# Mutations in a nanobody against a Vibrio cholerae OB-fold protein

The target was a bacterial OB-fold domain-containing protein from Vibrio cholerae: MSDDTPVTLTGFITSSLGGDLYRFADSTGDIIVEIESDKWFGVNVTPETKVTIWGEIEKEFRSTRIDVSMIRLAN

The starting nanobody, numbered sequentially along its chain, was: QVQLQESGGGLVQAGGSLRLSCTASGRTFSVQVMGWFRQAPGKDREFVAAIFWDSGSTDNAGSVKGRFTISRDNAKNTVYLQMNSLKPEDTAVYYCAASKGFNPKPLSSYAYWGQGTQVTVSS

Co-folded model of the target and the binder:
């Protein structure tokens, strides 16, 4: 069902969509990511905070998203 | 640039209910999360509940799950904390807070704070 391809991206979390879903954007576009509450740890991430995310690509009916396993401040 | 005003605190008997309100003003477009924290005498301020402004998703501390419900009224820039089945250990100053970030639990995520409203639960 899902692709499960590992991915690492650097960019910005720009909005909350509900259900642990967020919009993530970089210079090439945006994608929906899933970030469970325990994955944030103590990091303070605003739409202006550049982050690196690690996760797996999940392809579901009509959609592709990243299931994020780790998020950290970039640089 | 965000001002928060709490209301609705007071004295209530154990088992009773209160609803707290928090109205946000100023540059509220930057707010991602609104939350409630509380501080009992002699204790550290602790997370109670939060709501994501755009999506309406909520998060509650385990100690209040099932008893407290956070909600919002976007038209009034207001969040509410409905507190049911109150216990003496819920006695605290309750603070409304607003965050520009998406992580709702740490105190360090919140840039804007209200002055607090006292909730006292008597047996």

All structures, and all judgments of whether binding rose, fell or held, were computed rather than measured.

1. With tryptophan in place of Gly101, glycine in place of Phe102 and phenylalanine in place of Asn103, the nanobody was predicted to perform far worse than the parent sequence. In CDR3, Phe102 had packed against target Ile13, Ser15, Ser16, Tyr22, Trp40 and Val45 to Pro47, while Asn103 had hydrogen-bonded to the target backbone. No reliable pose emerged. Losing the ring at 102 was a plausible cause, though the mutations were not separated.

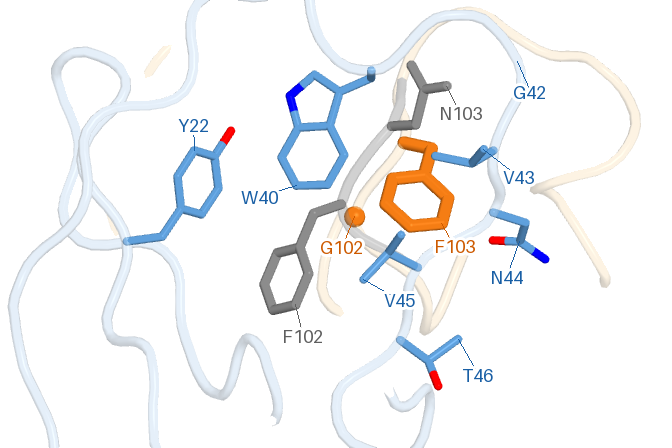
Gly102 and Phe103 overlaid on the parent pose near target Tyr22, Trp40 and Val45, with old side chains gray, new ones orange and target residues blue. Each close-up shows one of several predicted models, with close polar atoms joined by dashes; the text counts only contacts that most of the models share.

2. Predicted binding fell sharply with proline in place of Phe102, and the mutant could not be placed with confidence. Phe102 had also made a backbone-to-backbone hydrogen bond with target Val45. Proline, lacking both an aromatic ring and a backbone NH, probably compromised packing and hydrogen bonding together.

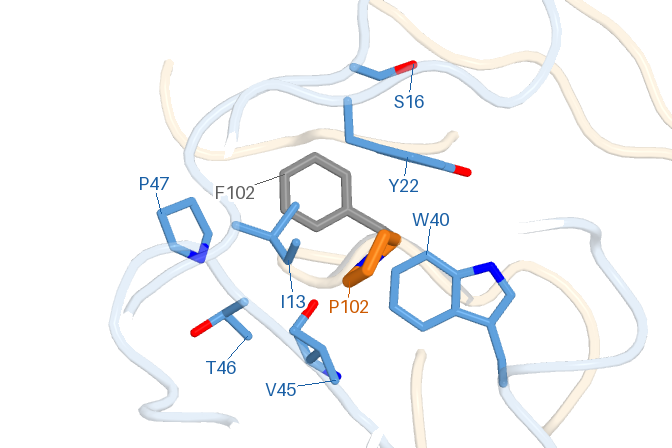
Pro102 overlaid on the parent pose among target Ile13, Tyr22, Trp40 and Val45.

3. The next mutant had threonine in place of Asp54, aspartate in place of Ser55 and valine in place of Phe102; its computed affinity decreased greatly. In CDR2, Asp54 had grazed target Ser16 and Ser55 had rested on Leu17. The pose became uncertain. Valine may have been too small to replace the ring, but the CDR2 mutations could also have contributed.

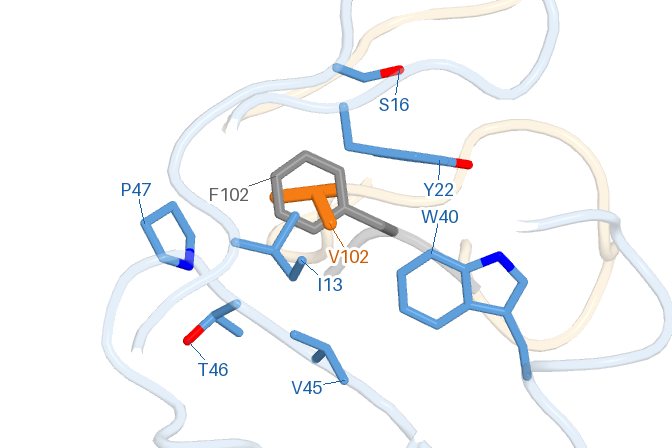
Val102 with target Ile13, Tyr22, Trp40 and Val45.

4. Tyrosine in place of Ser109 produced essentially unaltered binding in the model. This CDR3 serine had only brushed target Asn44, whereas tyrosine packed along Gly42 to Asn44 and hydrogen-bonded to the Gly42 backbone. The binder's Asn103 lost its bond to the target Val43 backbone, perhaps offsetting the gain. Ser109 was retained.

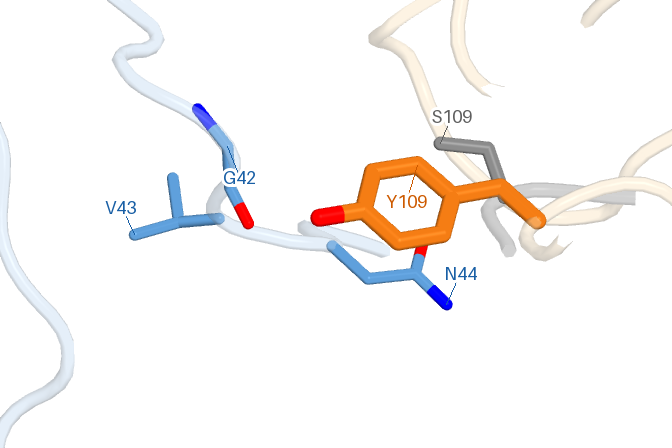
Tyr109 beside target Gly42, Val43 and Asn44.

5. Tryptophan in place of Phe102 improved predicted binding. It preserved the phenylalanine's contacts, reached target Thr14 and added a hydrogen bond to the Ile13 backbone. The larger indole, with its NH donor, apparently suited this site well enough to outweigh a lost bond between binder Asn103 and target Val43. This mutant became the parent sequence.

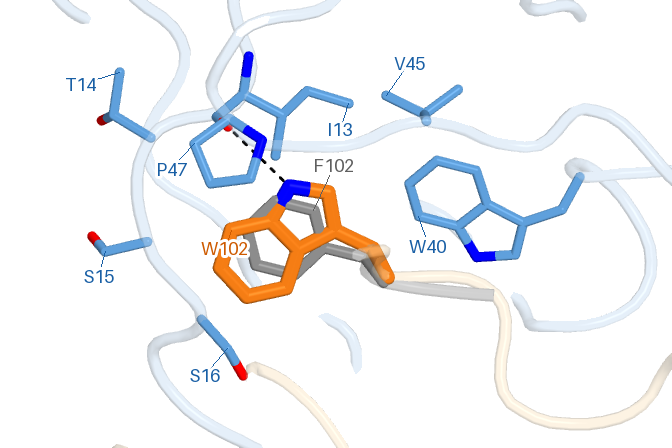
Trp102 among target Ile13 to Ser16, Trp40, Val45 and Pro47.

6. With lysine in place of Gly101, the nanobody fared worse in the prediction. Glycine had lain lightly against target Asn44 to Thr46; lysine packed on Asn44 and hydrogen-bonded to it. However, binder Ser55 lost contact with target Leu17 and shifted its Ser16 bond to the backbone, while binder Asp59 approached the like-charged target Asp20. The added side chain may have displaced the nanobody, and it was not kept.

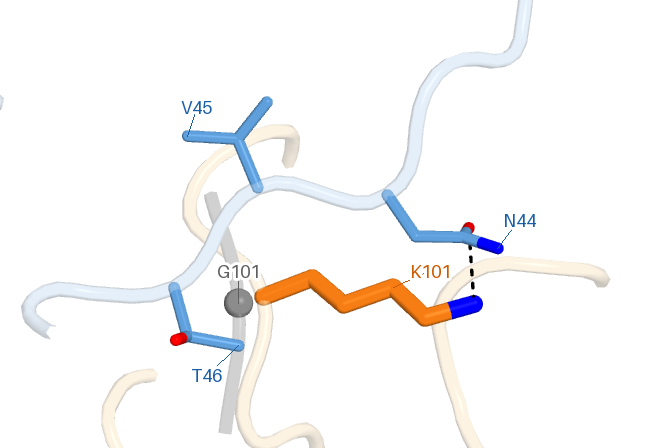
Lys101 beside target Asn44, Val45 and Thr46.

7. Modelled binding declined with tyrosine in place of Phe52, serine in place of Asp54 and serine in place of Gly101. Tyr52 kept the ring's packing on target Ser16 and Tyr22 and added a hydrogen bond to Tyr22, while Ser101 packed on Asn44 and Val45. Position 54 lost its bond to the Ser16 backbone, and binder Ser55 lost its Ser16 bond and Leu17 packing. As with lysine, a side chain at 101 coincided with disturbance in CDR2.

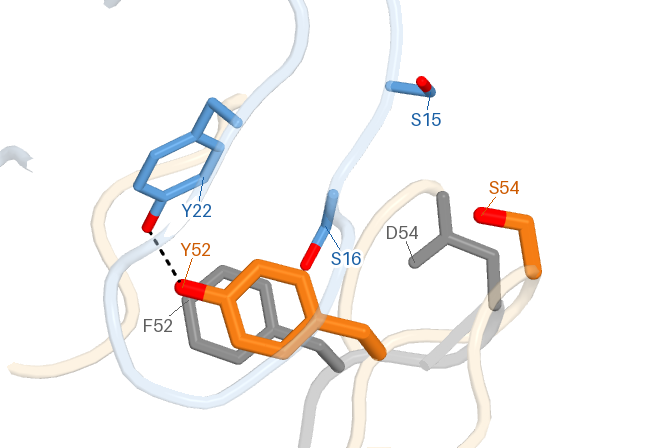
Tyr52 and Ser54 near target Ser15, Ser16 and Tyr22.

8. Leucine in place of Phe52, proline in place of Ser55 and leucine in place of Gly101 together lowered predicted affinity greatly. No dependable pose remained. The mutant lacked both the ring that had met target Ser16 and Tyr22 and the serine that had bonded to Ser16, and it added bulk at 101. Any of these could have mattered.

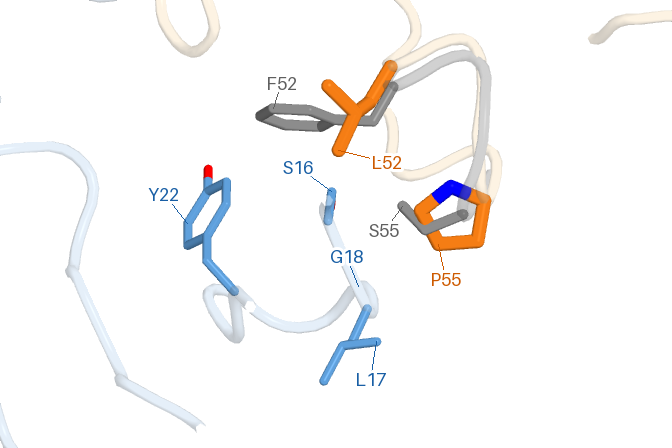
Pro55 and Leu52 near target Ser16, Leu17, Gly18 and Tyr22.

9. Glycine in place of Asp54 made little difference to computed binding. The hydrogen bond from position 54 to the target Ser16 backbone disappeared, while binder Asn103 regained its bond to the Val43 backbone. The aspartate therefore seemed dispensable, although it stayed in the unchanged parent sequence.

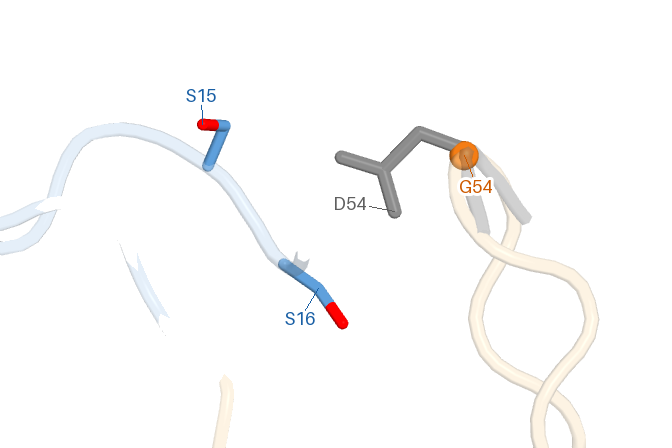
Gly54 near target Ser15 and Ser16.

10. Asparagine in place of Ser109 strengthened predicted binding. Where serine had scarcely reached target Asn44, the longer amide packed against it. Tyrosine had also reached Asn44 without benefit, so contact alone was not the explanation; a compact polar group may have fitted better. Asn109 joined Trp102 in the parent sequence.

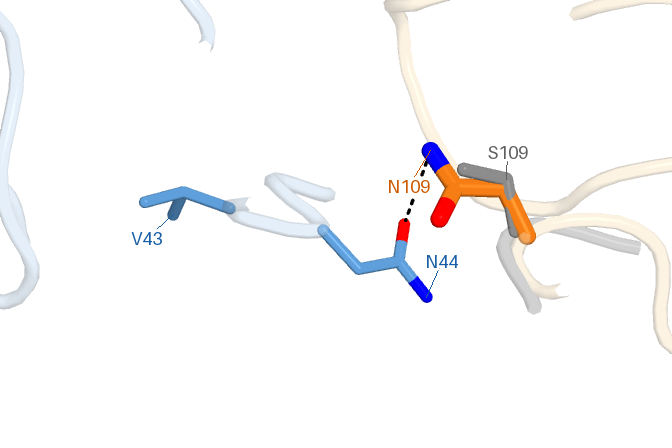
Asn109 beside target Val43 and Asn44.

11. With aspartate in place of Ser57, the mutant was predicted to bind less well than its parent. The CDR2 serine had skimmed target Gly18 and Gly19; aspartate packed on Gly18 and hydrogen-bonded to the Gly19 backbone. Binder Asp54, however, lost its bond to target Ser16. Since position 54 had tolerated glycine, these contacts did not readily explain the decline. The parent sequence stood.

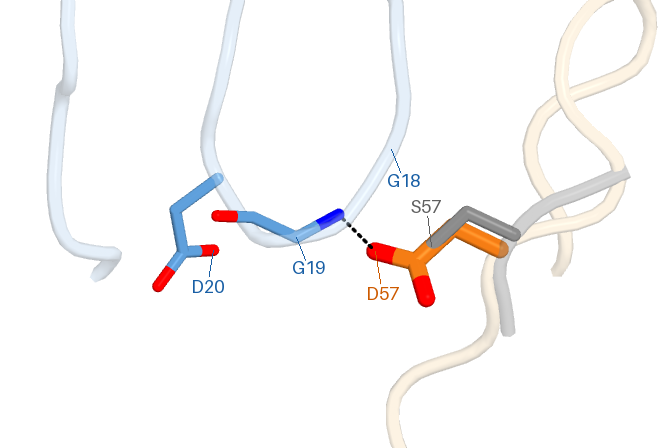
Asp57 beside target Gly18, Gly19 and Asp20.

12. Modelled binding was about the same with tyrosine in place of Phe52. The ring still packed on target Ser16 and Tyr22, and its hydroxyl permitted a hydrogen bond to Tyr22. Such a bond may merely replace one to water. The mutation was not adopted here, but its neutrality pointed to the other mutations, or their combination, behind the decline in mutant 7.

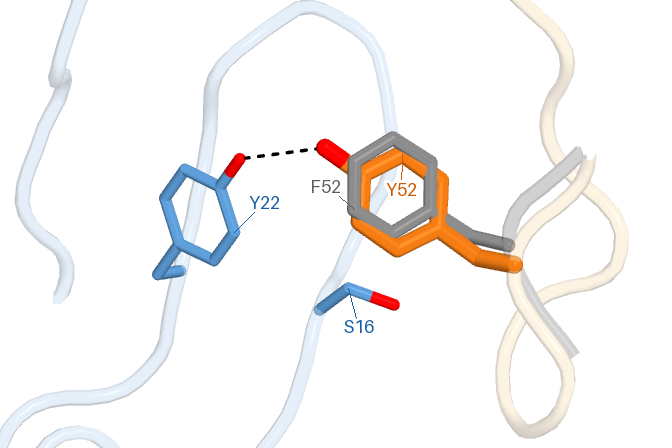
Tyr52 against target Ser16 and Tyr22.

13. A mutant with aspartate in place of Ser55, glycine in place of Lys100 and phenylalanine in place of Gly101 had far lower predicted affinity. It yielded no trustworthy pose. Lys100 had only grazed target Thr46 and Pro47, so losing the serine at target Ser16 and Leu17, or crowding position 101, seemed the likelier causes.

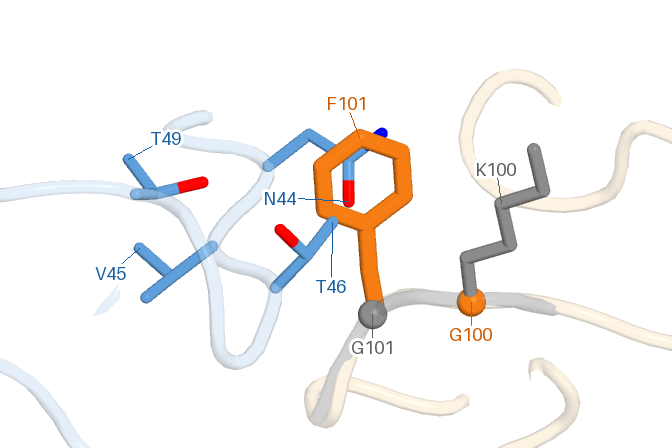
Phe101 and Gly100 overlaid on the parent pose near target Asn44, Val45, Thr46 and Thr49.

14. Proline in place of Gln32, glutamate in place of Lys100 and leucine in place of Gly101 produced weaker computed binding. Position 32, in CDR1, still packed on target Pro47, and position 100 remained peripheral. Leu101 packed on target Asn44 and Val45, and binder Asn103 gained a bond to the Ser37 backbone. Yet binder Asp54 and Ser55 lost their bonds to target Ser16, and Asn109 left Asn44, again suggesting that filling position 101 unsettled other contacts.

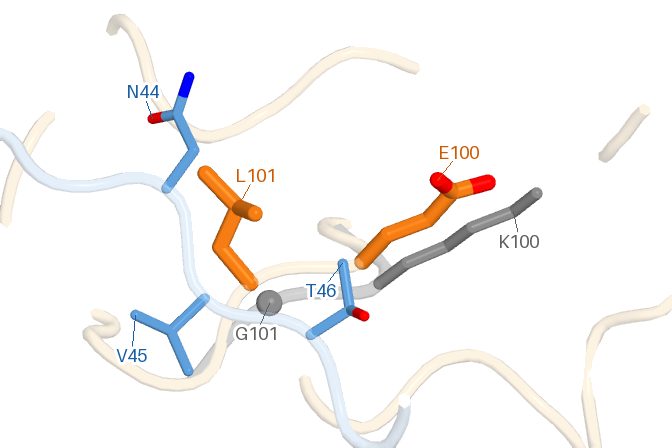
Leu101 and Glu100 near target Asn44, Val45 and Thr46.

15. Tyrosine in place of Phe52, aspartate in place of Ser57 and valine in place of Asn103 together improved predicted binding. Tyr52 and Asp57 again bonded to target Tyr22 and Gly19, respectively. Val103 retained the packing on target Trp40, and Asn44 now formed hydrogen bonds with binder Ser99 and the backbones of Trp102, Val103 and Asn109. Because the CDR2 mutations had not helped singly, valine may have enabled this network, but it was never tested alone. All three were carried forward.

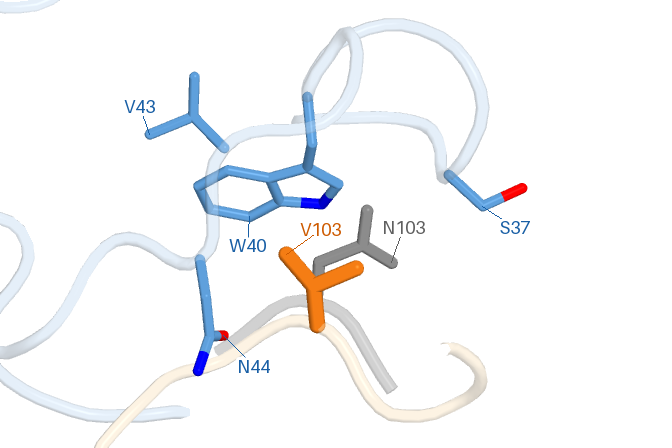
Val103 near target Ser37, Trp40, Val43 and Asn44.

16. With aspartate in place of Asn109, the nanobody performed worse than its new parent in the model. Aspartate still packed on target Asn44, but the bonds to that residue from binder positions 99, 102, 103 and 109 vanished. The two side chains are similar in shape, so the negative charge or the loss of the amide donor was probably responsible.

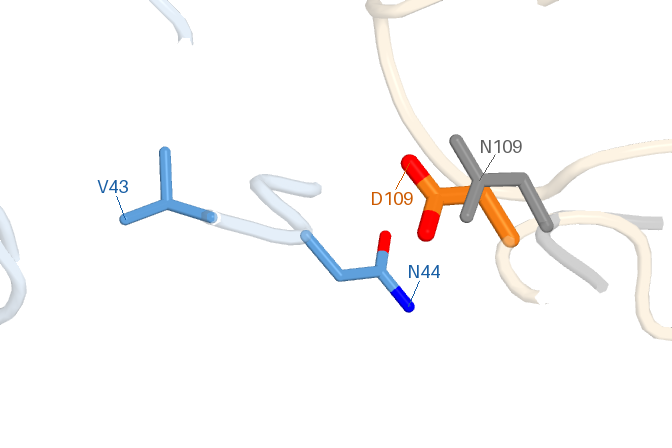
Asp109 beside target Val43 and Asn44.

17. Predicted binding dropped steeply with isoleucine in place of Ser99. This CDR3 serine had hydrogen-bonded to target Asn44, which isoleucine hardly contacted. The backbone bonds from binder positions 102, 103 and 109 were also lost, and a new one from Lys100 did not compensate. A bulky, nonpolar side chain seemed incompatible with this polar network.

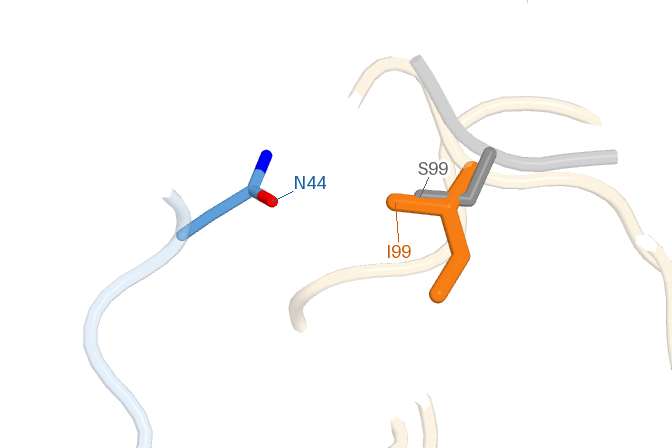
Ile99 near target Asn44.

18. Methionine in place of Val103 decreased computed affinity. It kept the packing on target Trp40 and reached Gly42, but the bonds to Asn44 from binder positions 99, 102, 103 and 109 disappeared. Short, branched valine may have held the loop in a shape that flexible methionine did not. Valine was retained.

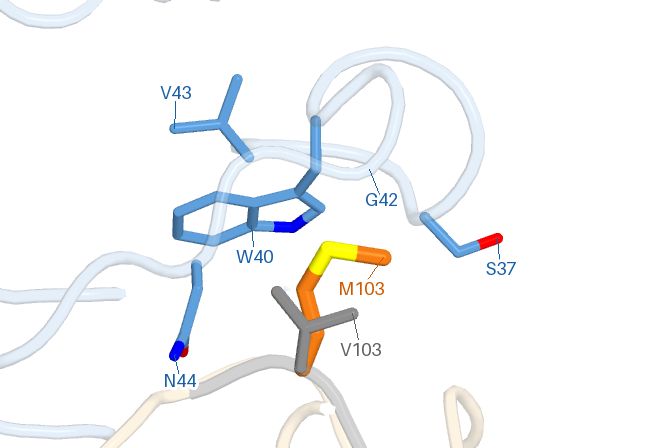
Met103 near target Ser37, Trp40, Gly42 and Asn44.

The best design was mutant 15, which carried Tyr52, Asp57, Trp102, Val103 and Asn109. It had a confidently modelled interface and was predicted to bind far better than the starting nanobody: QVQLQESGGGLVQAGGSLRLSCTASGRTFSVQVMGWFRQAPGKDREFVAAIYWDSGDTDNAGSVKGRFTISRDNAKNTVYLQMNSLKPEDTAVYYCAASKGWVPKPLSNYAYWGQGTQVTVSS

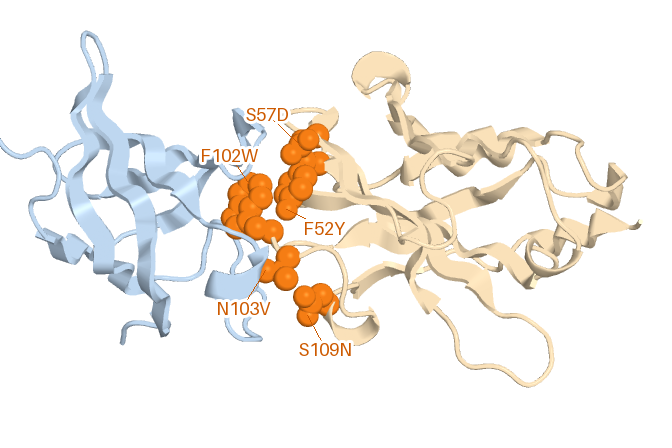
The final complex, with the target pale blue, the binder pale orange and side chains that differ from the start as orange spheres.

Overall, the predictions favored a large aromatic residue at binder position 102, best of all tryptophan, lying between the target's Ile13 to Ser16 strand, Tyr22, Trp40 and the Val45 to Pro47 loop. They also favored hydrogen bonds surrounding target Asn44, supported by a small hydroxyl at 99, compact valine at 103 and a neutral amide at 109. In CDR2, they favored retaining an aromatic ring at 52 and serine at 55 against target Ser16; Asp57 succeeded only in combination, and position 54 tolerated glycine.

The predictions disfavored small residues or proline at 102, isoleucine at 99, methionine at 103 and aspartate at 109. Every mutant that replaced Gly101 also fared worse, although only lysine was tested alone. Added contacts offered no predicted benefit when they disrupted the bonds around target Asn44 or the hold of binder Ser55 on target Ser16 and Leu17.